Student: Here is a nanobody designed against a YozE SAM-like fold from Sphingobium.

Target: MEHAGPAQFAAGKKPPFGQWLIEQDKRTGAIGDLAKHARADRAFPRNGGVKDVWKRLNSIQVESEIYDAMEEAELDYLAL

Starting nanobody: QVQLQESGGGLVQAGGSLRLSCAASGRTSSLNFMGWFRQAPGKEREFVTAIGWRDGTTNYADSVKGRFTISRDNAKNTAYLQMNSLKPEDTAVYYCAGRVVLLGPDVTLEYYWGQGTQVTVSS

Predicted complex (target, then binder):
């Protein structure tokens, strides 16, 4: 079996990270707040992966609370 | 830039327990989270658990919830994985992982990996 590099841990039947994230807007707490932010962002990469979302958040220089929420969201996404 | 040293694997009977350790060194202040992945023969590497390096937020794959507990010791830059009620299905090589996200003019995302430790659960 071919051994994929580190970046393929989340491979499977998950939707793209950006698509999954915008659907979390009804959750309470940091991930819900991040999802609401993402839904309001017209340029949010809805079909992008974790790196694309980090790039978008970095490019618009969001508040540190949003960066912290993104760390939590990445962990939740890994656990799916 | 981050080195991870794992320990604690071995052979155990079903229902038993093991504790894994992962000591981080190097530029550990840049870690976002640390955790474990595992890979059984013929299967893809899968997420087990992780702990946020600054805030201690934990997350677990459904297959291990209630049986595994991740923790950390800030003074030792070490994460611990307590594995209880082990099943033969838990047999795998367990890899400690450290996640780094660097934000600047560009974005760098990296994983750093331990060498892997074998966990074998006999029936």
């Amino acid at each position: 079996m071919e051994h994929a590099g580190p970046a393929q841990f989340a491979a499977g039947k998950k939707p793209p990270f950006g698509q999954w994230l915008i659907e979390q807007d009804k959750r309470t707490g940091a991930i819900g707040d991040l999802a609401k932010h993402a839904r309001a962002d017209r340029a949010f990469p809805r079909n992008g992966g974790v790196k694309d979302v980090w790039k978008r958040l970095n490019s618009i220089q969001v508040e540190s609370e949003i960066y912290d929420a993104m760390e939590e969201a990445e962990l939740d996404y890994l656990a799916l | 830039q981050v080195q991870l040293q794992e320990s604690g694997g071995g052979l155990v009977q079903a229902g038993g327990s093991l504790r894994l350790s992962c000591a981080a060194s190097g530029r550990t202040s840049s870690l976002n989270f640390m955790g474990w992945f595992r890979q059984a023969p013929g299967k893809e590497r899968e997420f087990v658990t992780a702990i946020g390096w600054r805030d201690g937020t934990t997350n677990y794959a459904d297959s291990v919830k209630g049986r595994f507990t991740i923790s950390r010791d800030n003074a030792k830059n070490t994460a611990y994985l307590q594995m209880n009620s082990l099943k033969p299905e838990d047999t795998a090589v367990y890899y400690c992982a450290g996640r780094v996200v660097l934000l600047g003019p560009d974005v760098t995302l990296e994983y750093y990996w331990g060498q892997g430790t074998q966990v074998t659960v006999s029936s």

How does it sit?

Tutor: Numbering each chain sequentially, the binder's CDR3 gathers V101, L103, V107 and L109 around target W54. Binder F33, F37 and F47 cover target L78, with F33 also reaching L75. Binder R54 forms salt bridges with target D68 and E71, and R99 with target E74. All structures and binding effects here are computed, and would need confirming by experiment.

Student: What does N59R do in the binder's CDR2?

Tutor: Predicted binding is stronger. Asparagine lay against target L75 and hydrogen-bonded to D76. Arginine keeps the L75 contact and forms salt bridges with E72 and D76, so a long, positive side chain seems to suit this acidic patch. The substitution is carried forward.

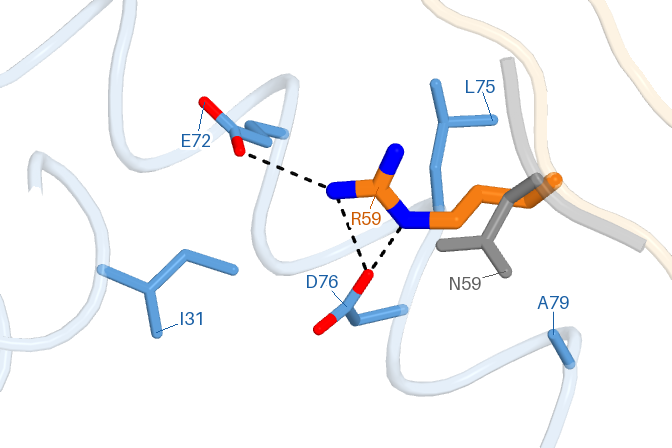
N59R beside target E72, L75 and D76, with the old side chain gray, the new one orange and target residues blue. These views use one predicted model apiece and draw its polar contacts as dashes; only those that persist from model to model count as bonds in the text.

Student: And F33S/Y111I, in CDR1 and CDR3?

Tutor: The modelled interface deteriorates sharply against the best design so far. F33 covered target E74, L75 and L78, whereas serine only grazes L75. Position 111 brushes target L78 either way. The pose shifts, and binder V107 gains a backbone hydrogen bond to target K51. Losing the aromatic ring is a plausible cause, but the substitutions are not tested separately.

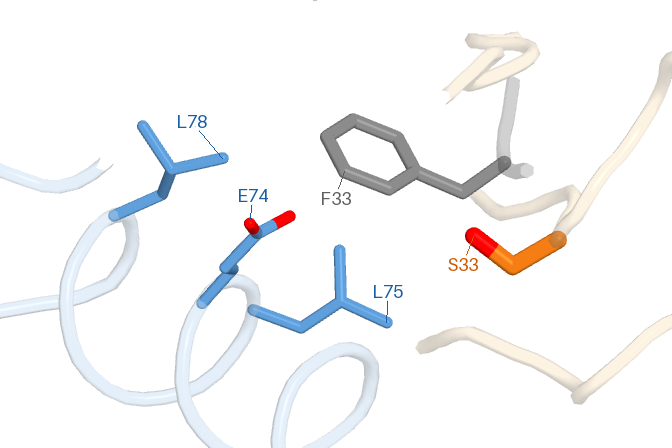
F33S with target E74, L75 and L78.

Student: What about G104I in CDR3?

Tutor: Predicted binding is about the same. Glycine's backbone hydrogen bond to target N58 goes, and isoleucine finds no lasting contact. The backbone of binder L103 bonds to N58 instead, which may compensate.

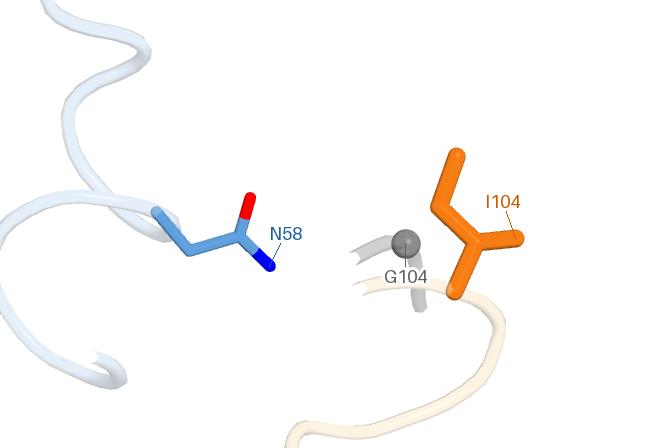
G104I with target N58.

Student: How does Y111W fare?

Tutor: The model sees no real change. Tyrosine only skimmed target L78, while the larger tryptophan rests against G5, P6 and L78. The added contact brings no evident benefit, so tyrosine stays.

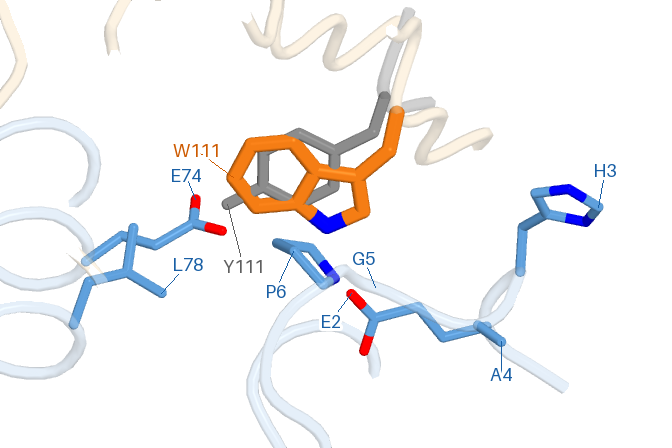
Y111W with target G5, P6 and L78.

Student: And L103T in CDR3?

Tutor: This variant is about as likely to bind, by the model. Threonine is smaller and more polar than leucine, yet it still nestles against target W54, N58 and Y67.

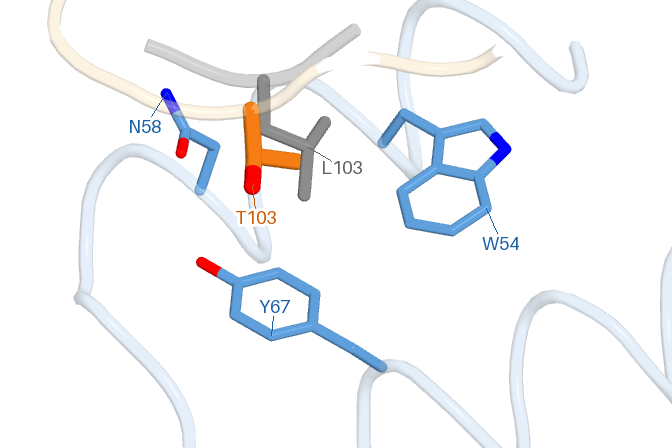
L103T with target W54, N58 and Y67.

Student: What happens with G104N?

Tutor: The modelled interface holds level. The backbone bond to target N58 disappears, and asparagine makes no stable contact. No replacement appears, which suggests that the bond contributes little.

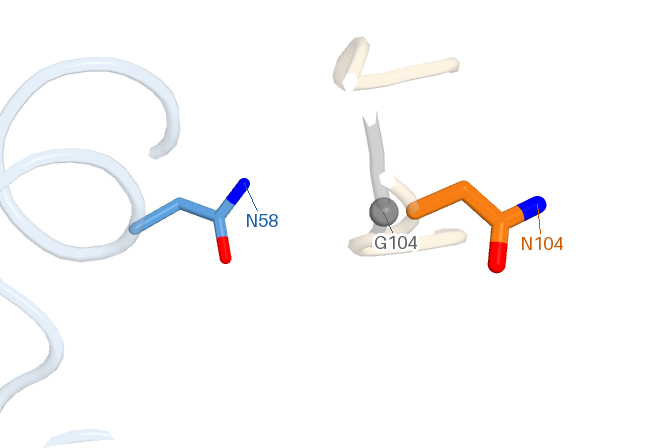
G104N with target N58.

Student: And L103D?

Tutor: It is predicted to bind far more weakly. Aspartate loses leucine's contacts with target W54, N58 and Y67. Since threonine is tolerated, the likely problem is charge: a carboxylate is costly to pull out of water and place against aromatic rings.

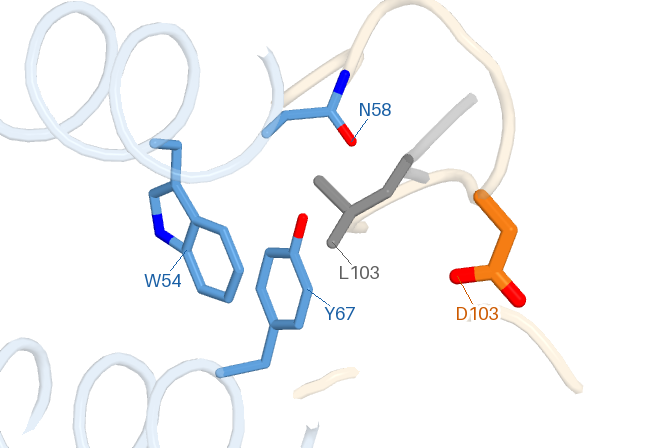
L103D with target W54, N58 and Y67.

Student: What does Y111F do?

Tutor: Predicted binding barely moves. Phenylalanine brushes target L78 just as tyrosine does, so the hydroxyl seems dispensable in this design.

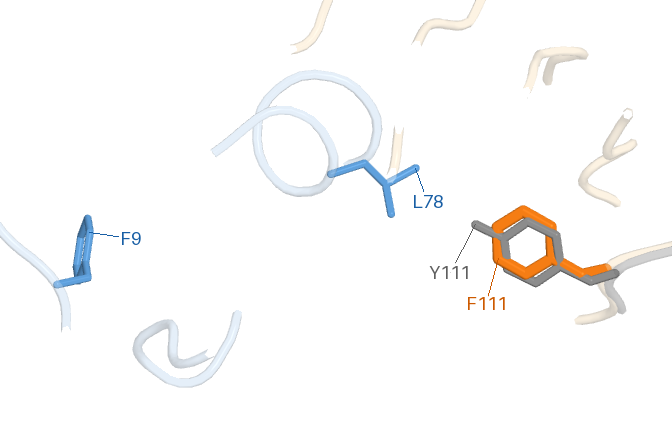
Y111F with target F9 and L78.

Student: How about T108V in CDR3?

Tutor: It makes no appreciable difference in the model. Neither threonine nor the similarly shaped valine keeps contact with the target.

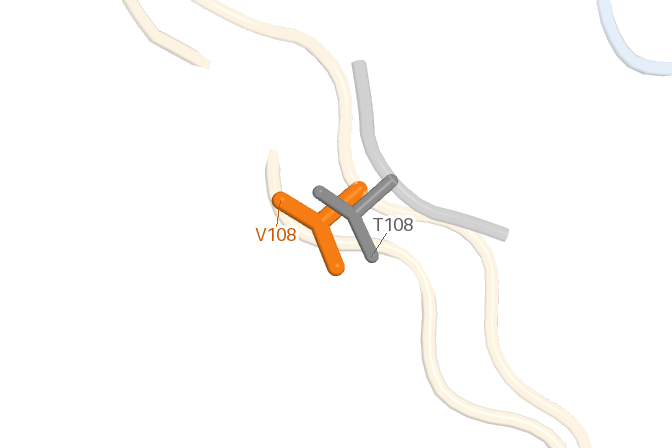
T108V, with no target residue close enough to be drawn.

Student: And T57I/V101L, in CDR2 and CDR3?

Tutor: The modelled interface improves, and both are carried forward. T57 by now only grazed target L75, and isoleucine lightly touches both E72 and L75. Leucine at 101 lies against target W54, as valine did. Binder D55 also comes near target E71, a normally unfavorable pairing of like charges. Extra nonpolar surface may help, but the contacts do not clearly explain the gain, and neither substitution can be credited alone.

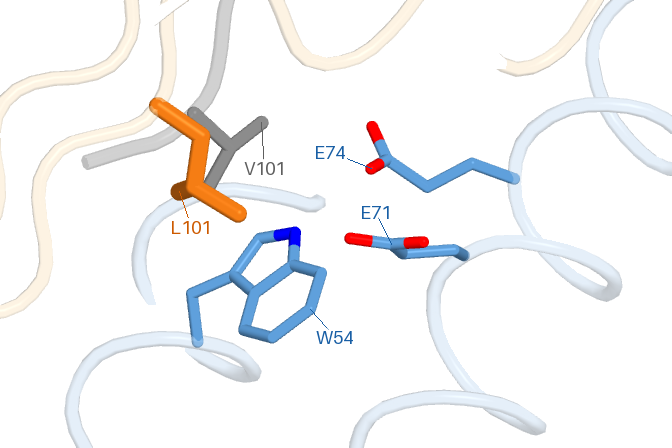
V101L with target W54, E71 and E74.

Student: What about G52L in CDR2?

Tutor: This variant is predicted to bind more tightly. Glycine, with no side chain, hardly reached target L75. Leucine fits against E71, E72 and L75, probably filling a gap along that helix. Binder A50 now meets target L75 too, and binder N32 regains a hydrogen bond to target E71 that the starting design had. The best design so far now carries N59R/T57I/V101L/G52L.

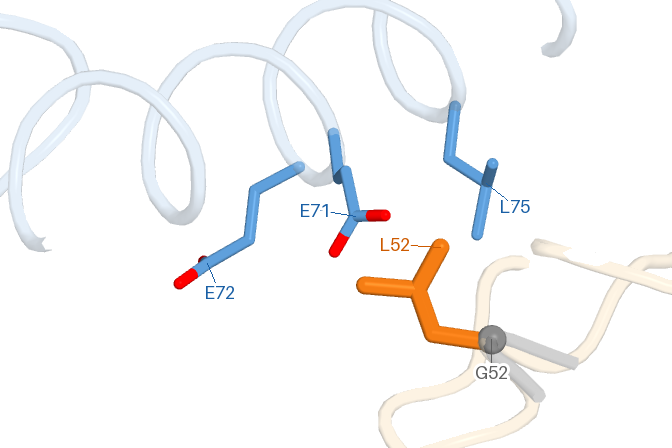
G52L with target E71, E72 and L75.

Student: How does L109M in CDR3 compare?

Tutor: Predicted binding is essentially unchanged. Leucine contacts target V50, K51 and W54, while methionine keeps V50 and K51. A flexible hydrophobic side chain apparently serves about as well, even without W54.

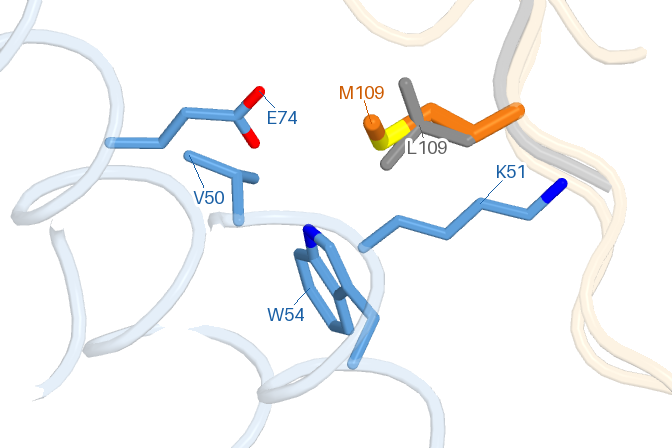
L109M with target V50, K51 and W54.

Student: And R54K in the binder's CDR2?

Tutor: By the model, it is neither more nor less likely to bind. Arginine bridges target D68 and E71, while lysine pairs only with D68. Keeping the positive charge may be enough.

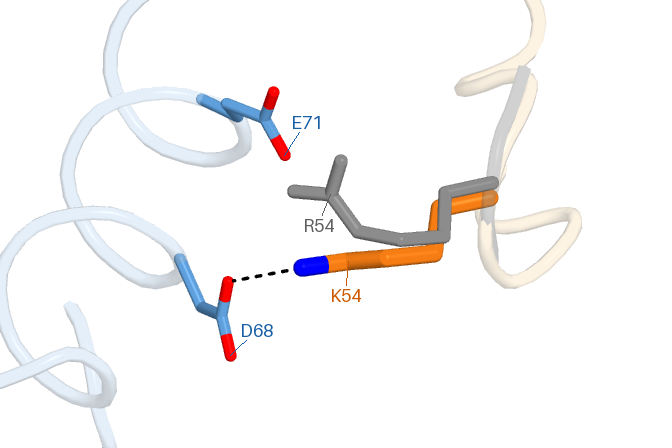
R54K with target D68 and E71.

Student: What happens with I51T/Y111K, in CDR2 and CDR3?

Tutor: Predicted binding is weaker. Binder position 51 only skims target L75, before and after. In the best design so far, however, Y111 lies against target G5 and P6 and hydrogen-bonds through its backbone to H3, and lysine keeps none of this. Binder R45 also leaves target F9, while binder R54 settles against target D68. Losing hold of the target's N-terminal stretch could explain the decline, though I51T may contribute.

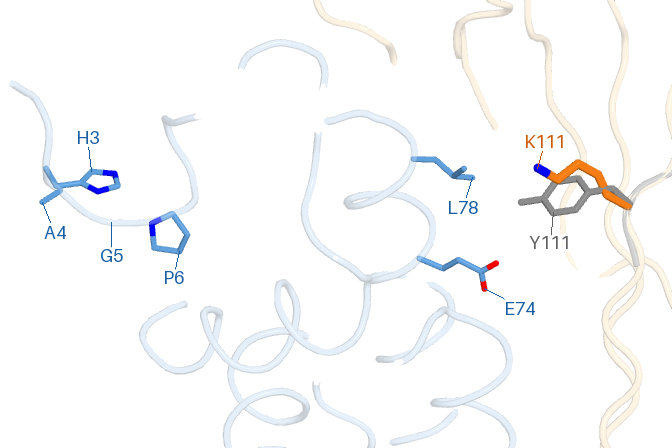
Y111K with target H3, G5 and P6.

Student: And G104R?

Tutor: The modelled interface is about as good as before. Arginine finds no lasting partner, and the backbone bond to target N58 passes from position 104 to binder L103. Binder R45 loses contact with target F9 here too, without evident cost.

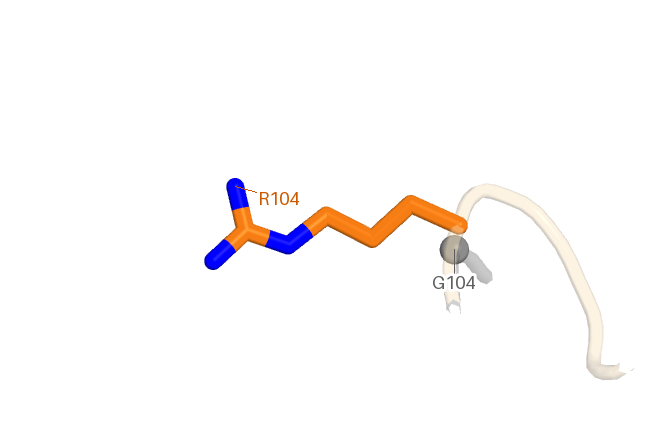
G104R, with no target residue close enough to be drawn.

Student: What does E110D do in CDR3?

Tutor: Predicted binding stays much the same. Glutamate only brushed target H3, so the shorter aspartate gives up little by losing touch.

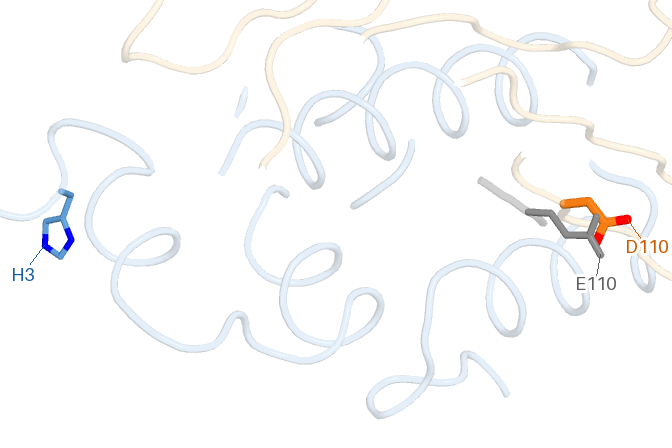
E110D with target H3.

Student: Which design is best overall?

Tutor: The one carrying G52L/T57I/N59R/V101L. By the model, it is far more likely to bind than the starting design, and its interface is predicted with confidence.

Final nanobody: QVQLQESGGGLVQAGGSLRLSCAASGRTSSLNFMGWFRQAPGKEREFVTAILWRDGITRYADSVKGRFTISRDNAKNTAYLQMNSLKPEDTAVYYCAGRVLLLGPDVTLEYYWGQGTQVTVSS

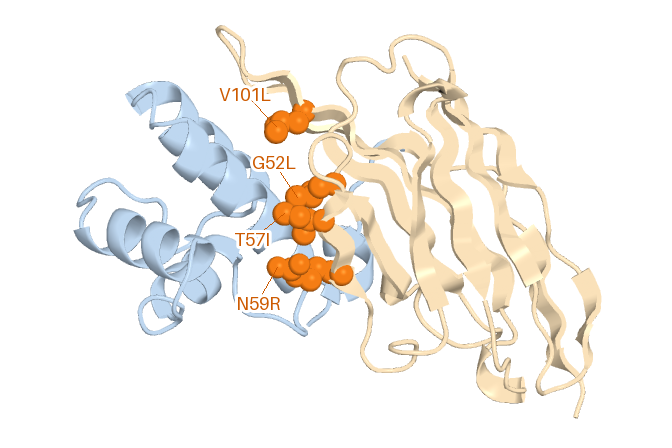
The whole final complex, with the target pale blue, the binder pale orange and side chains that differ from the start as orange spheres.

Student: So what does this target want from a binder?

Tutor: The predictions favor nonpolar cover for the target's exposed hydrophobic residues, with positive charges facing its acidic ones. Around target L75 and L78, that means aromatic binder residues at 33 and 47 and leucine at 52. Arginine at binder 59 pairs with target E72 and D76, R99 meets target E74, and either arginine or lysine at binder 54 serves target D68.

Around target W54, they favor uncharged, mostly hydrophobic side chains at binder 101, 103, 107 and 109, with threonine tolerated at 103 and methionine at 109. Isoleucine at 57 and leucine at 101 are supported only as a pair. Binder Y111 holds the target's N-terminal stretch, while positions 104, 108 and 110 accept the substitutions tried without gaining from them.

The clearest thing to avoid is aspartate at binder 103. The predictions also argue against shrinking F33 or putting lysine at 111, though each of those comes with a second substitution that may share the blame.